# Fitting a minibinder to an AcrR family regulator

How does a small protein grip a helical surface where greasy side chains lie among charged ones and exposed backbone? Oily patches need covering, yet burying a polar group without a partner is costly. That is the problem posed by this AcrR family DNA-binding transcriptional regulator from Lentzea.

Target: MNQSGESLRDRKKRQTRTALERATVRLAAERGYDNVTVEEIAAEADVSVRTFFNYFASKDEALIGADPEAGPRMAERILAFPGDVTPFDAYRRSVLAEITDELNNARDLWLLRKDVVMQRPDLLVRAFANSAESEQLLASAVAARAGLPESHLYPRLLVSAGSAAFRCAVTRWAADDSLALGDVVGEALDLFGAGLAHVPPYHHEGGTS

Starting binder, 74 residues: GDDDAGTSFLFRLFFEAFLRDKETAEKAIKMLEELKKRRGNDDDDDKEDRLADELLEFLRSYLREKEALERLRR

Backbone model:
Amino acid sequence: MNQSGESLRDRKKRQTRTALERATVRLAAERGYDNVTVEEIAAEADVSVRTFFNYFASKDEALIGADPEAGPRMAERILAFPGDVTPFDAYRRSVLAEITDELNNARDLWLLRKDVVMQRPDLLVRAFANSAESEQLLASAVAARAGLPESHLYPRLLVSAGSAAFRCAVTRWAADDSLALGDVVGEALDLFGAGLAHVPPYHHEGGTS
Amino acid sequence: GDDDAGTSFLFRLFFEAFLRDKETAEKAIKMLEELKKRRGNDDDDDKEDRLADELLEFLRSYLREKEALERLRR
């Protein structure tokens, strides 16, 4: 396993998927989505068309970043931490592990992806395809770690509020190109984990000469 | 079987963050309304029409809340 706990095979799969997504978004932004073929995308990513279809059923899926294994992967990670890791910290580590180096360096790619999706209303609808099943999987994993039933408020609240914290982090990150996504998400989850009852320290004019 | 995947969990949250913006939401509503005008009635359109309607309601509700907040701040 590498330093992230990821096997060499899994790392190569992730890198190939990222390369295909990147090629799809870049070519679509440059040429117009309808003017880009799967053949051109595969060639840009230096793989065969057959390899493209191993990762995505369609060009649409490569554009919207379809990944049906993301939820299961995160849930498995939450369950795999040692027993003394709190449910919140297991959730936090699982979210941060999904923010790979490729994603941290993908700000411009995400902005291009947004622009492409906004040109095609059918893509916009598909980009909003339901992810409720993923939140349910994460809440179930949190419940199991906490020793609580799945219907308990705690695991559902934790995952729902964690998603809101993530959205706040993305909004801040999108507005400031000096910020790394993982840093902002980590900060947001740390604030959430502290309970929000206390205002965090802030550097004020106290340094005024 | 399971190839009909939606947006990944975190990628969905990325899109939500960008759509909670007044100008973006207004543009998205116009585009979705135009999409609905162009569609014929068949079985595949019924499912996508329901998703489009849900997204339209989300965006319109966001804009109503945003406008209400702006009025309170005047």
């Amino acid at each position: 396993m590498n330093q992230s706990g990821e096997s060499l095979r899994d790392r190569k799969k992730r890198q190939t998927r990222t390369a295909l997504e990147r090629a799809t978004v870049r070519l679509a932004a440059e040429r117009g989505y309808d003017n880009v073929t799967v053949e051109e995308i595969a060639a840009e990513a230096d793989v065969s068309v057959r390899t493209f279809f191993n990762y995505f059923a369609s060009k649409d899926e490569a554009l919207i970043g379809a990944d049906p294994e993301a939820g299961p992967r995160m849930a498995e990670r939450i369950l795999a931490f040692p027993g003394d890791v709190t449910p919140f910290d297991a959730y936090r580590r699982s979210v941060l592990a999904e923010i790979t180096d490729e994603l941290n360096n993908a700000r411009d790619l995400w902005l291009l992806r947004k622009d492409v999706v906004m040109q095609r209303p059918d893509l916009l609808v598909r980009a909003f395809a339901n992810s409720a099943e993923s939140e349910q999987l994460l809440a179930s994993a949190v419940a199991a770690r906490a020793g609580l039933p799945e219907s308990h408020l705690y695991p559902r609240l934790l995952v729902s509020a964690g998603s809101a914290a993530f959205r706040c982090a993305v909004t801040r990150w999108a507005a400031d190109d000096s910020l790394a996504l993982g840093d902002v998400v980590g900060e947001a989850l740390d604030l959430f984990g502290a309970g929000l009852a206390h205002v965090p320290p802030y550097h004020h004019e106290g340094g005024t000469s | 079987g399971d190839d009909d995947a939606g947006t990944s969990f975190l990628f969905r949250l990325f899109f939500e963050a960008f759509l909670r913006d007044k100008e973006t939401a207004e543009k998205a509503i116009k585009m979705l309304e135009e999409l609905k005008k162009r569609r014929g009635n068949d079985d595949d359109d019924d499912k996508e029409d329901r998703l489009a309607d849900e997204l339209l309601e989300f965006l319109r509700s966001y804009l109503r809340e945003k406008e209400a907040l702006e009025r309170l701040r005047r």

Every structure and outcome here is computed, with no experiment behind it. A script picks swaps in the binder, and each design is compared with the best so far, the template.

## S8I+F9L+L10V+R12E

Problem: What do four swaps around the start of helix 1 do?

Solution: They are predicted to impair binding severely. The original residues touch target D67, M74, F166 and F128, among others. The variant has no reliable placement, so its contacts cannot identify a culprit.

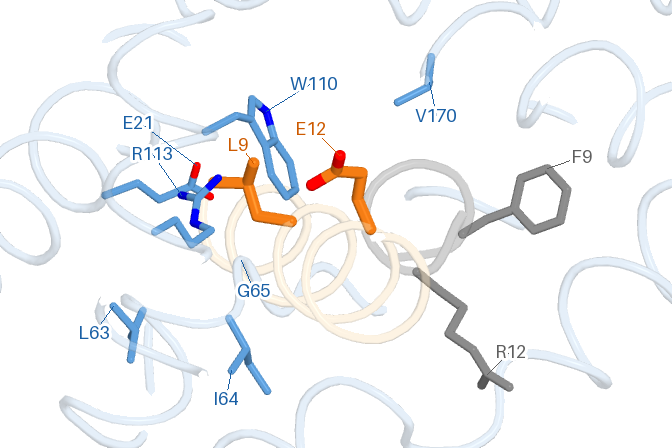
F9L and R12E overlaid on the earlier pose, with target I64, W110 and R113 (old side chains gray, new orange, target blue). These views use one predicted model apiece and draw its polar contacts as dashes; the text follows the consensus of the predictions, so the two can differ.

## F11I+R20Q+L35F+A52L

Problem: How do swaps spread across all three helices and a loop fare?

Solution: This design scores above the template and replaces it. Binder I11 keeps target W110 but leaves G65, while Q20 only grazes target R167. The larger F35 adds target D122 to P121, and L52 settles against target V125, which alanine hardly reached. Fuller packing may explain the gain.

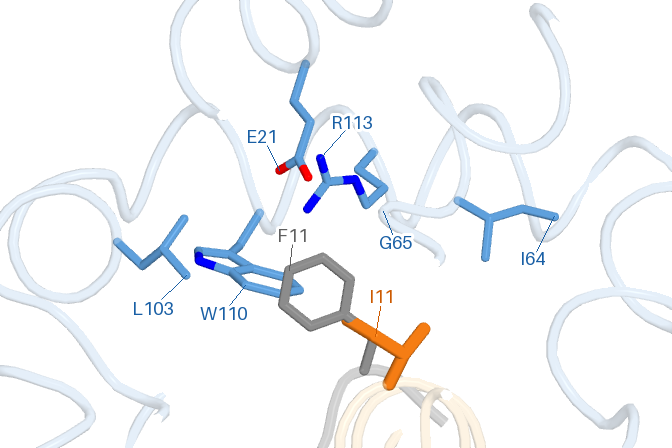
F11I with target G65, W110 and R113.

## T7Q+R12V+F14V+E16I

Problem: Can helix 1 take three branched side chains, with glutamine in the preceding loop?

Solution: The predicted effect is strongly negative. Binder V14 loses target W173, V12 drops the hydrogen bond to target F128's backbone, and I16 cannot form a salt bridge with target R167. Q7's new backbone hydrogen bond to target S134 evidently does not compensate.

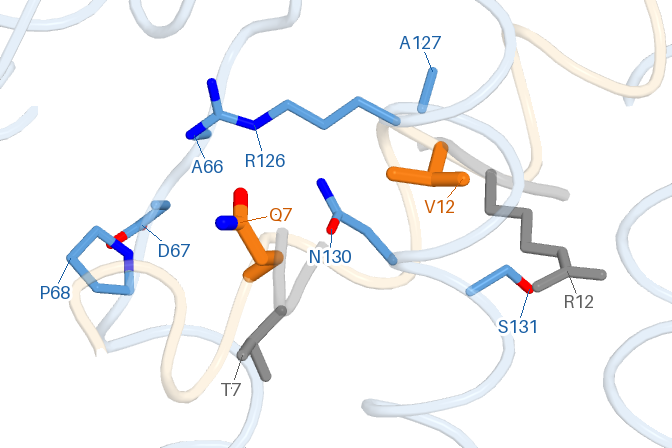
T7Q and R12V with target P68, A127, N130 and S131.

## F9W+L55A

Problem: What if helix 1 gains bulk while helix 3 loses some?

Solution: The pair scores below the template. Binder W9 reaches target M74 and V95 and hydrogen-bonds to S163. A55, however, keeps only target F128, giving up L124 and V125, a loss that may outweigh the added contacts.

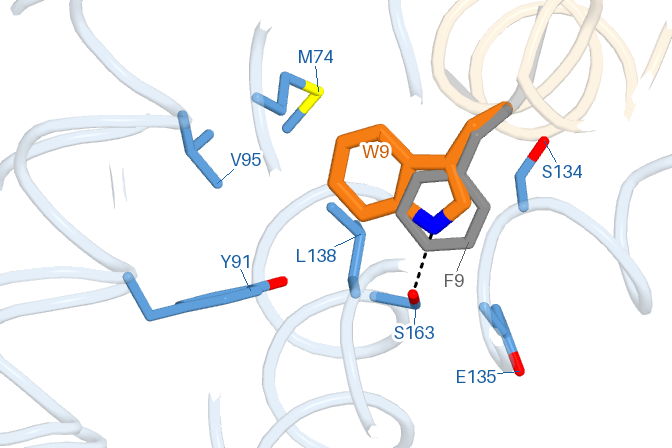
F9W with target M74, V95, L138 and S163.

## F9L+A28D

Problem: Does leucine suit position 9, alongside an acid in helix 2?

Solution: A weaker binder is expected. Where phenylalanine covered target S134, E135 and L138, leucine retains just E135, suggesting it underfills the space. Binder D28 brings a charge near oily target M118, which could also hurt.

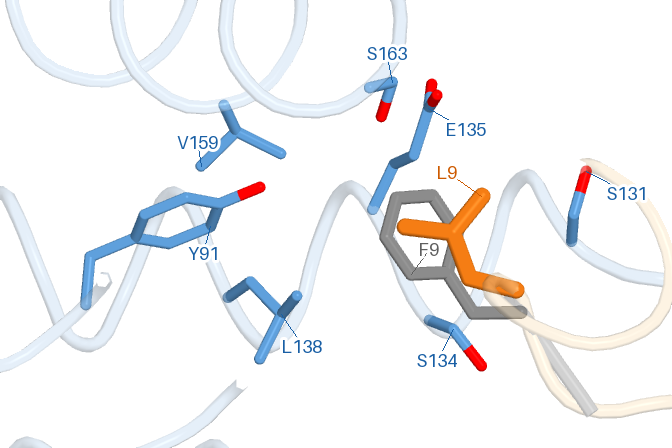
F9L with target S134, E135 and L138.

## I11Y+F15I+F18Y+M31V

Problem: What follows from rearranging helix 1's rings and shortening a helix 2 residue?

Solution: Binding is predicted to suffer. Binder Y11 hydrogen-bonds to target E21, but the other three positions shed contacts. I15 trades a broad patch, including target R113, V117 and A127, for W110 alone. Y18 holds only target K114 and M118, and V31 only P121.

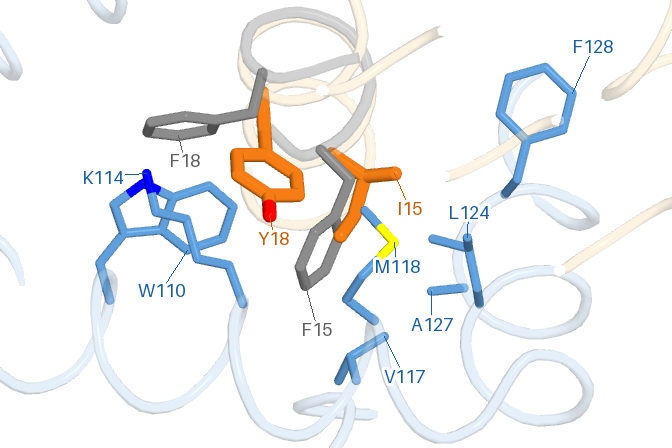
F18Y and F15I with target W110, K114, V117 and M118.

## L13F+E16D

Problem: How does helix 1 handle a new ring and a shorter acid?

Solution: Predicted binding is essentially unchanged, and the template stays. Binder F13 meets the same target S163, F166 and R167 as leucine. D16 loses the salt bridge to target R167, so that bridge seems dispensable in this combination.

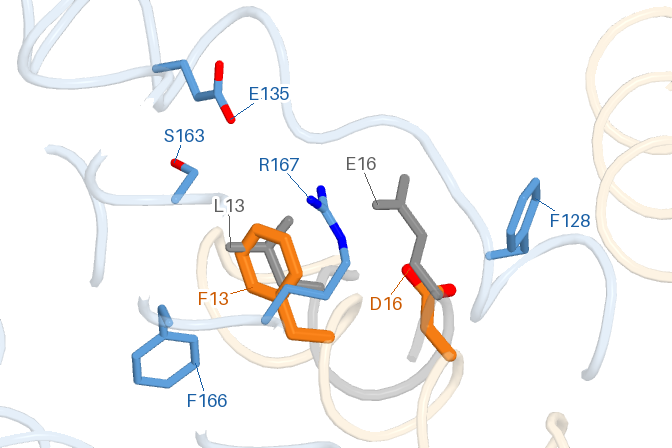
L13F and E16D with target F128, S163, F166 and R167.

## A5D+F14M

Problem: Can methionine replace a helix 1 ring while the opening loop gains an acid?

Solution: The design scores level with the template and is not kept. Binder M14 preserves contact with target W110, V170 and W173, and reaches L181. A long, flexible hydrophobe can apparently stand in here. D5 has no lasting partner.

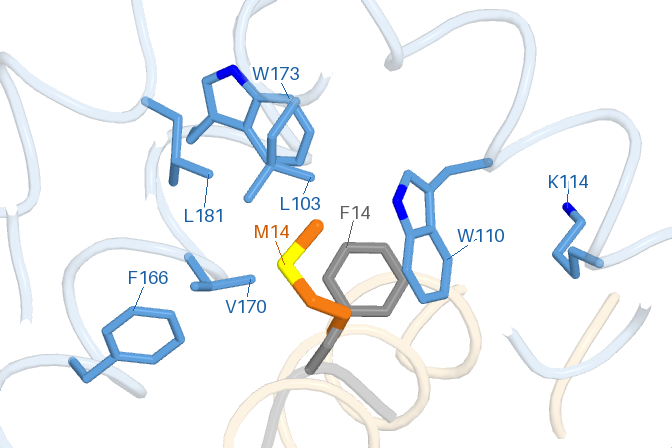
F14M with target W110, V170, W173 and L181.

## D4M+F9L+E16Y+L52V

Problem: What comes of removing two acids and trimming two hydrophobes?

Solution: The predicted effect is negative. Binder L9 only brushes target E135 and L138, again suggesting a loose fit. Y16 lies against target R167 without a salt bridge, M4 makes glancing contacts, and V52 keeps target V125.

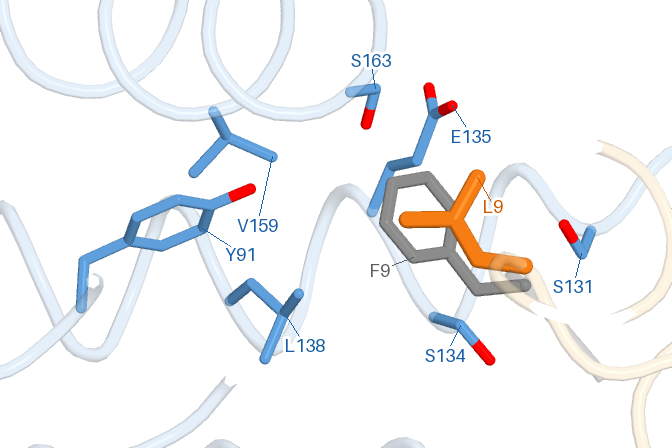
F9L with target S131, E135, L138 and S163.

## I11T+E48F

Problem: What happens when helix 1 gains a hydroxyl and helix 3 a ring?

Solution: These swaps are predicted to improve binding, giving a new template. Binder T11 trades packing on target W110 for a hydrogen bond to G65's backbone. F48 covers target D122 and V125, replacing an acid that scarcely touched the surface. Either could account for the gain.

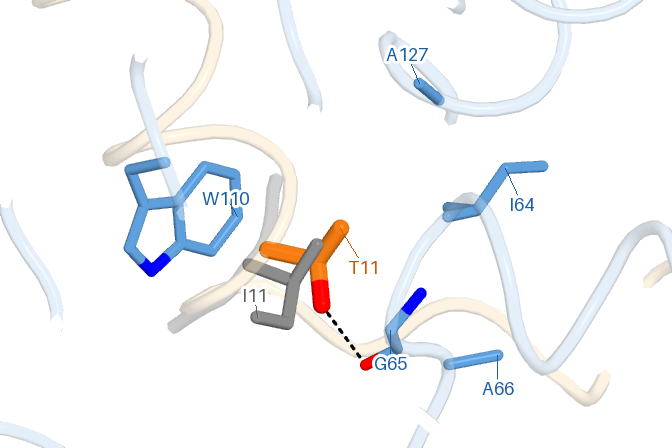
I11T with target I64, G65 and W110.

## A25I+L55A

Problem: What about enlarging a helix 2 residue while shrinking one in helix 3?

Solution: The result scores below the template. Binder position 25 has no steady target contact either way, whereas A55 abandons target L124 and V125 and only skims F128. That lost packing is the likelier cause.

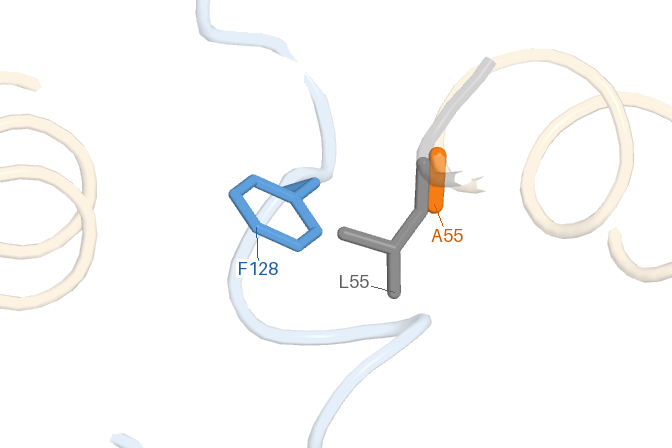
L55A near target F128, with the old binder overlaid on the new pose.

## A17G+A28R

Problem: How do glycine in helix 1 and arginine in helix 2 fare?

Solution: The predicted effect is neutral, leaving the template in place. Binder G17 exchanges packing on target V170 for a backbone hydrogen bond to T171, and R28 bonds to target M118's backbone. Extra hydrogen bonds need not mean a better design.

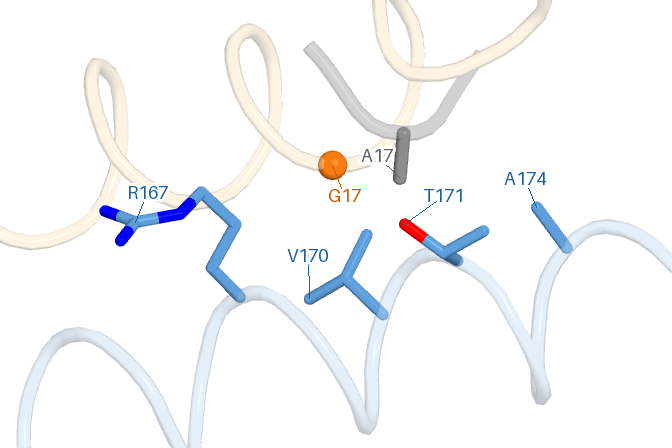
A17G with target V170 and T171.

## F14I+A28V+L51F+L55E

Problem: What does reshaping three hydrophobes and charging a fourth do?

Solution: A much weaker binder is expected. Binder I14 loses target L103, W173 and L181, while E55 loses steady contact altogether, plausibly because an acid suits its oily patch poorly. V28 keeps target M118, and F51 moves onto target V125 and F128 without rescuing the design.

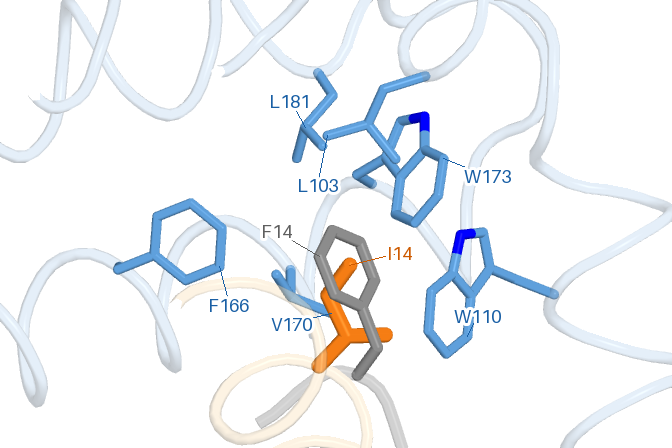
F14I with target L103, W110, W173 and L181.

## A5F+R12A+F18V+L51Q

Problem: What if the opening loop gains a ring, two helix 1 residues shrink, and helix 3 gains an amide?

Solution: The predicted effect is positive, and this becomes the template. Binder F5 packs against target R126. A12 gives up the bond to target F128's backbone and rests on S131, V18 retains only target K114, and Q51 keeps target A129. With so much contact lost, the gain has no clear explanation.

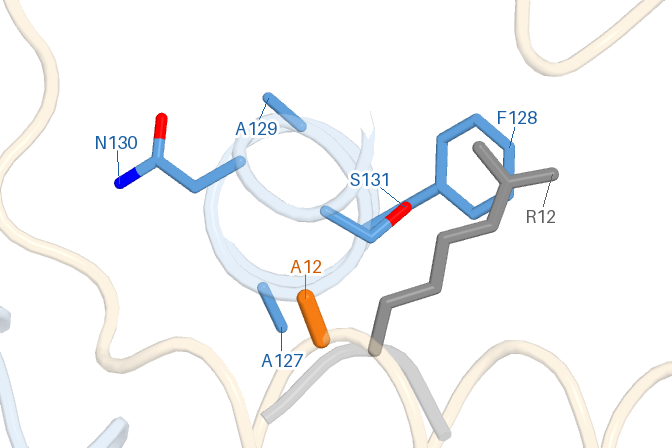
R12A with target F128, N130 and S131.

## G6R+F9W+L13D+L55A

Problem: How do two new charges combine with a larger ring and a trimmed helix 3?

Solution: The design scores far below the template. Binder R6 loses glycine's backbone hydrogen bond to target D67, W9 reaches target V95, and A55 again surrenders target L124 and V125. D13 bonds to target S163 and R167, but burying its charge beside F166 may be costly.

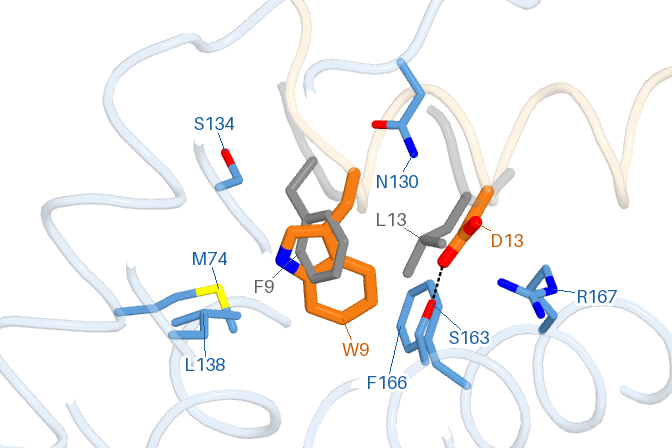
F9W and L13D with target M74, S163, F166 and R167.

## G6K+F9W

Problem: What does tryptophan at position 9 do with lysine in the loop?

Solution: Predicted binding holds steady, so the template remains. Binder K6 keeps the backbone bond to target D67 and forms a salt bridge with E133. W9 gains target V95 and F166 but loses E135 and L138. Its apparent tolerance here casts suspicion on its earlier partner swaps.

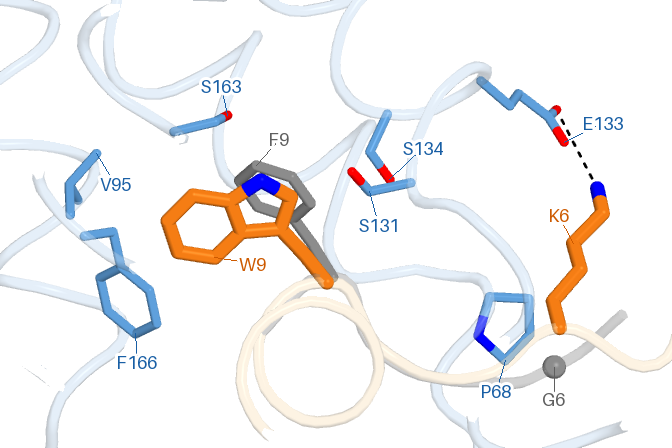
F9W and G6K with target P68, V95, E133 and F166.

## What this target wants

The best design carries A5F+F11T+R12A+F18V+R20Q+L35F+E48F+L51Q+A52L. It scores far above the start, with a confidently predicted interface.

Final binder: GDDDFGTSFLTALFFEAVLQDKETAEKAIKMLEEFKKRRGNDDDDDKFDRQLDELLEFLRSYLREKEALERLRR

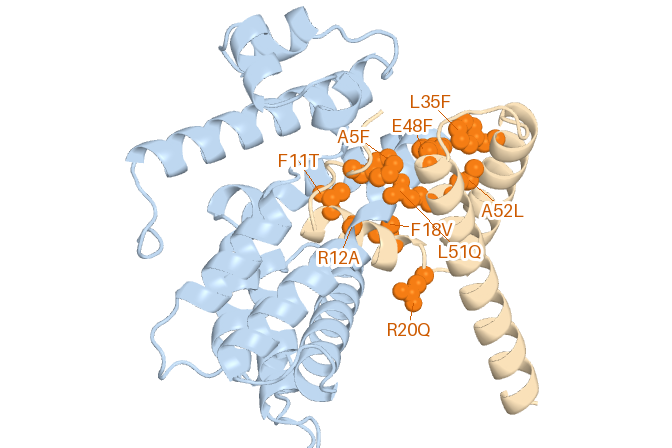
The final complex, with the target pale blue, the binder pale orange and changed side chains as orange spheres.

The predictions favor large hydrophobes on binder helix 1: an aromatic at 9 against target M74 and L138, leucine or phenylalanine at 13 against target F166, phenylalanine or methionine at 14 against target W110 and W173, and F15 against target V117. Threonine at 11 can bond to target backbone, while positions 12 and 18 can be small.

On the other helices, they favor binder M31 and F35 around target P121, and F48, L52 and L55 over the target's V125 patch.

Avoid leucine at binder position 9, valine or isoleucine at 14, aspartate at 13, and alanine or glutamate at 55. These appear only in designs predicted to bind more weakly, though always with other swaps, so individual blame remains an inference.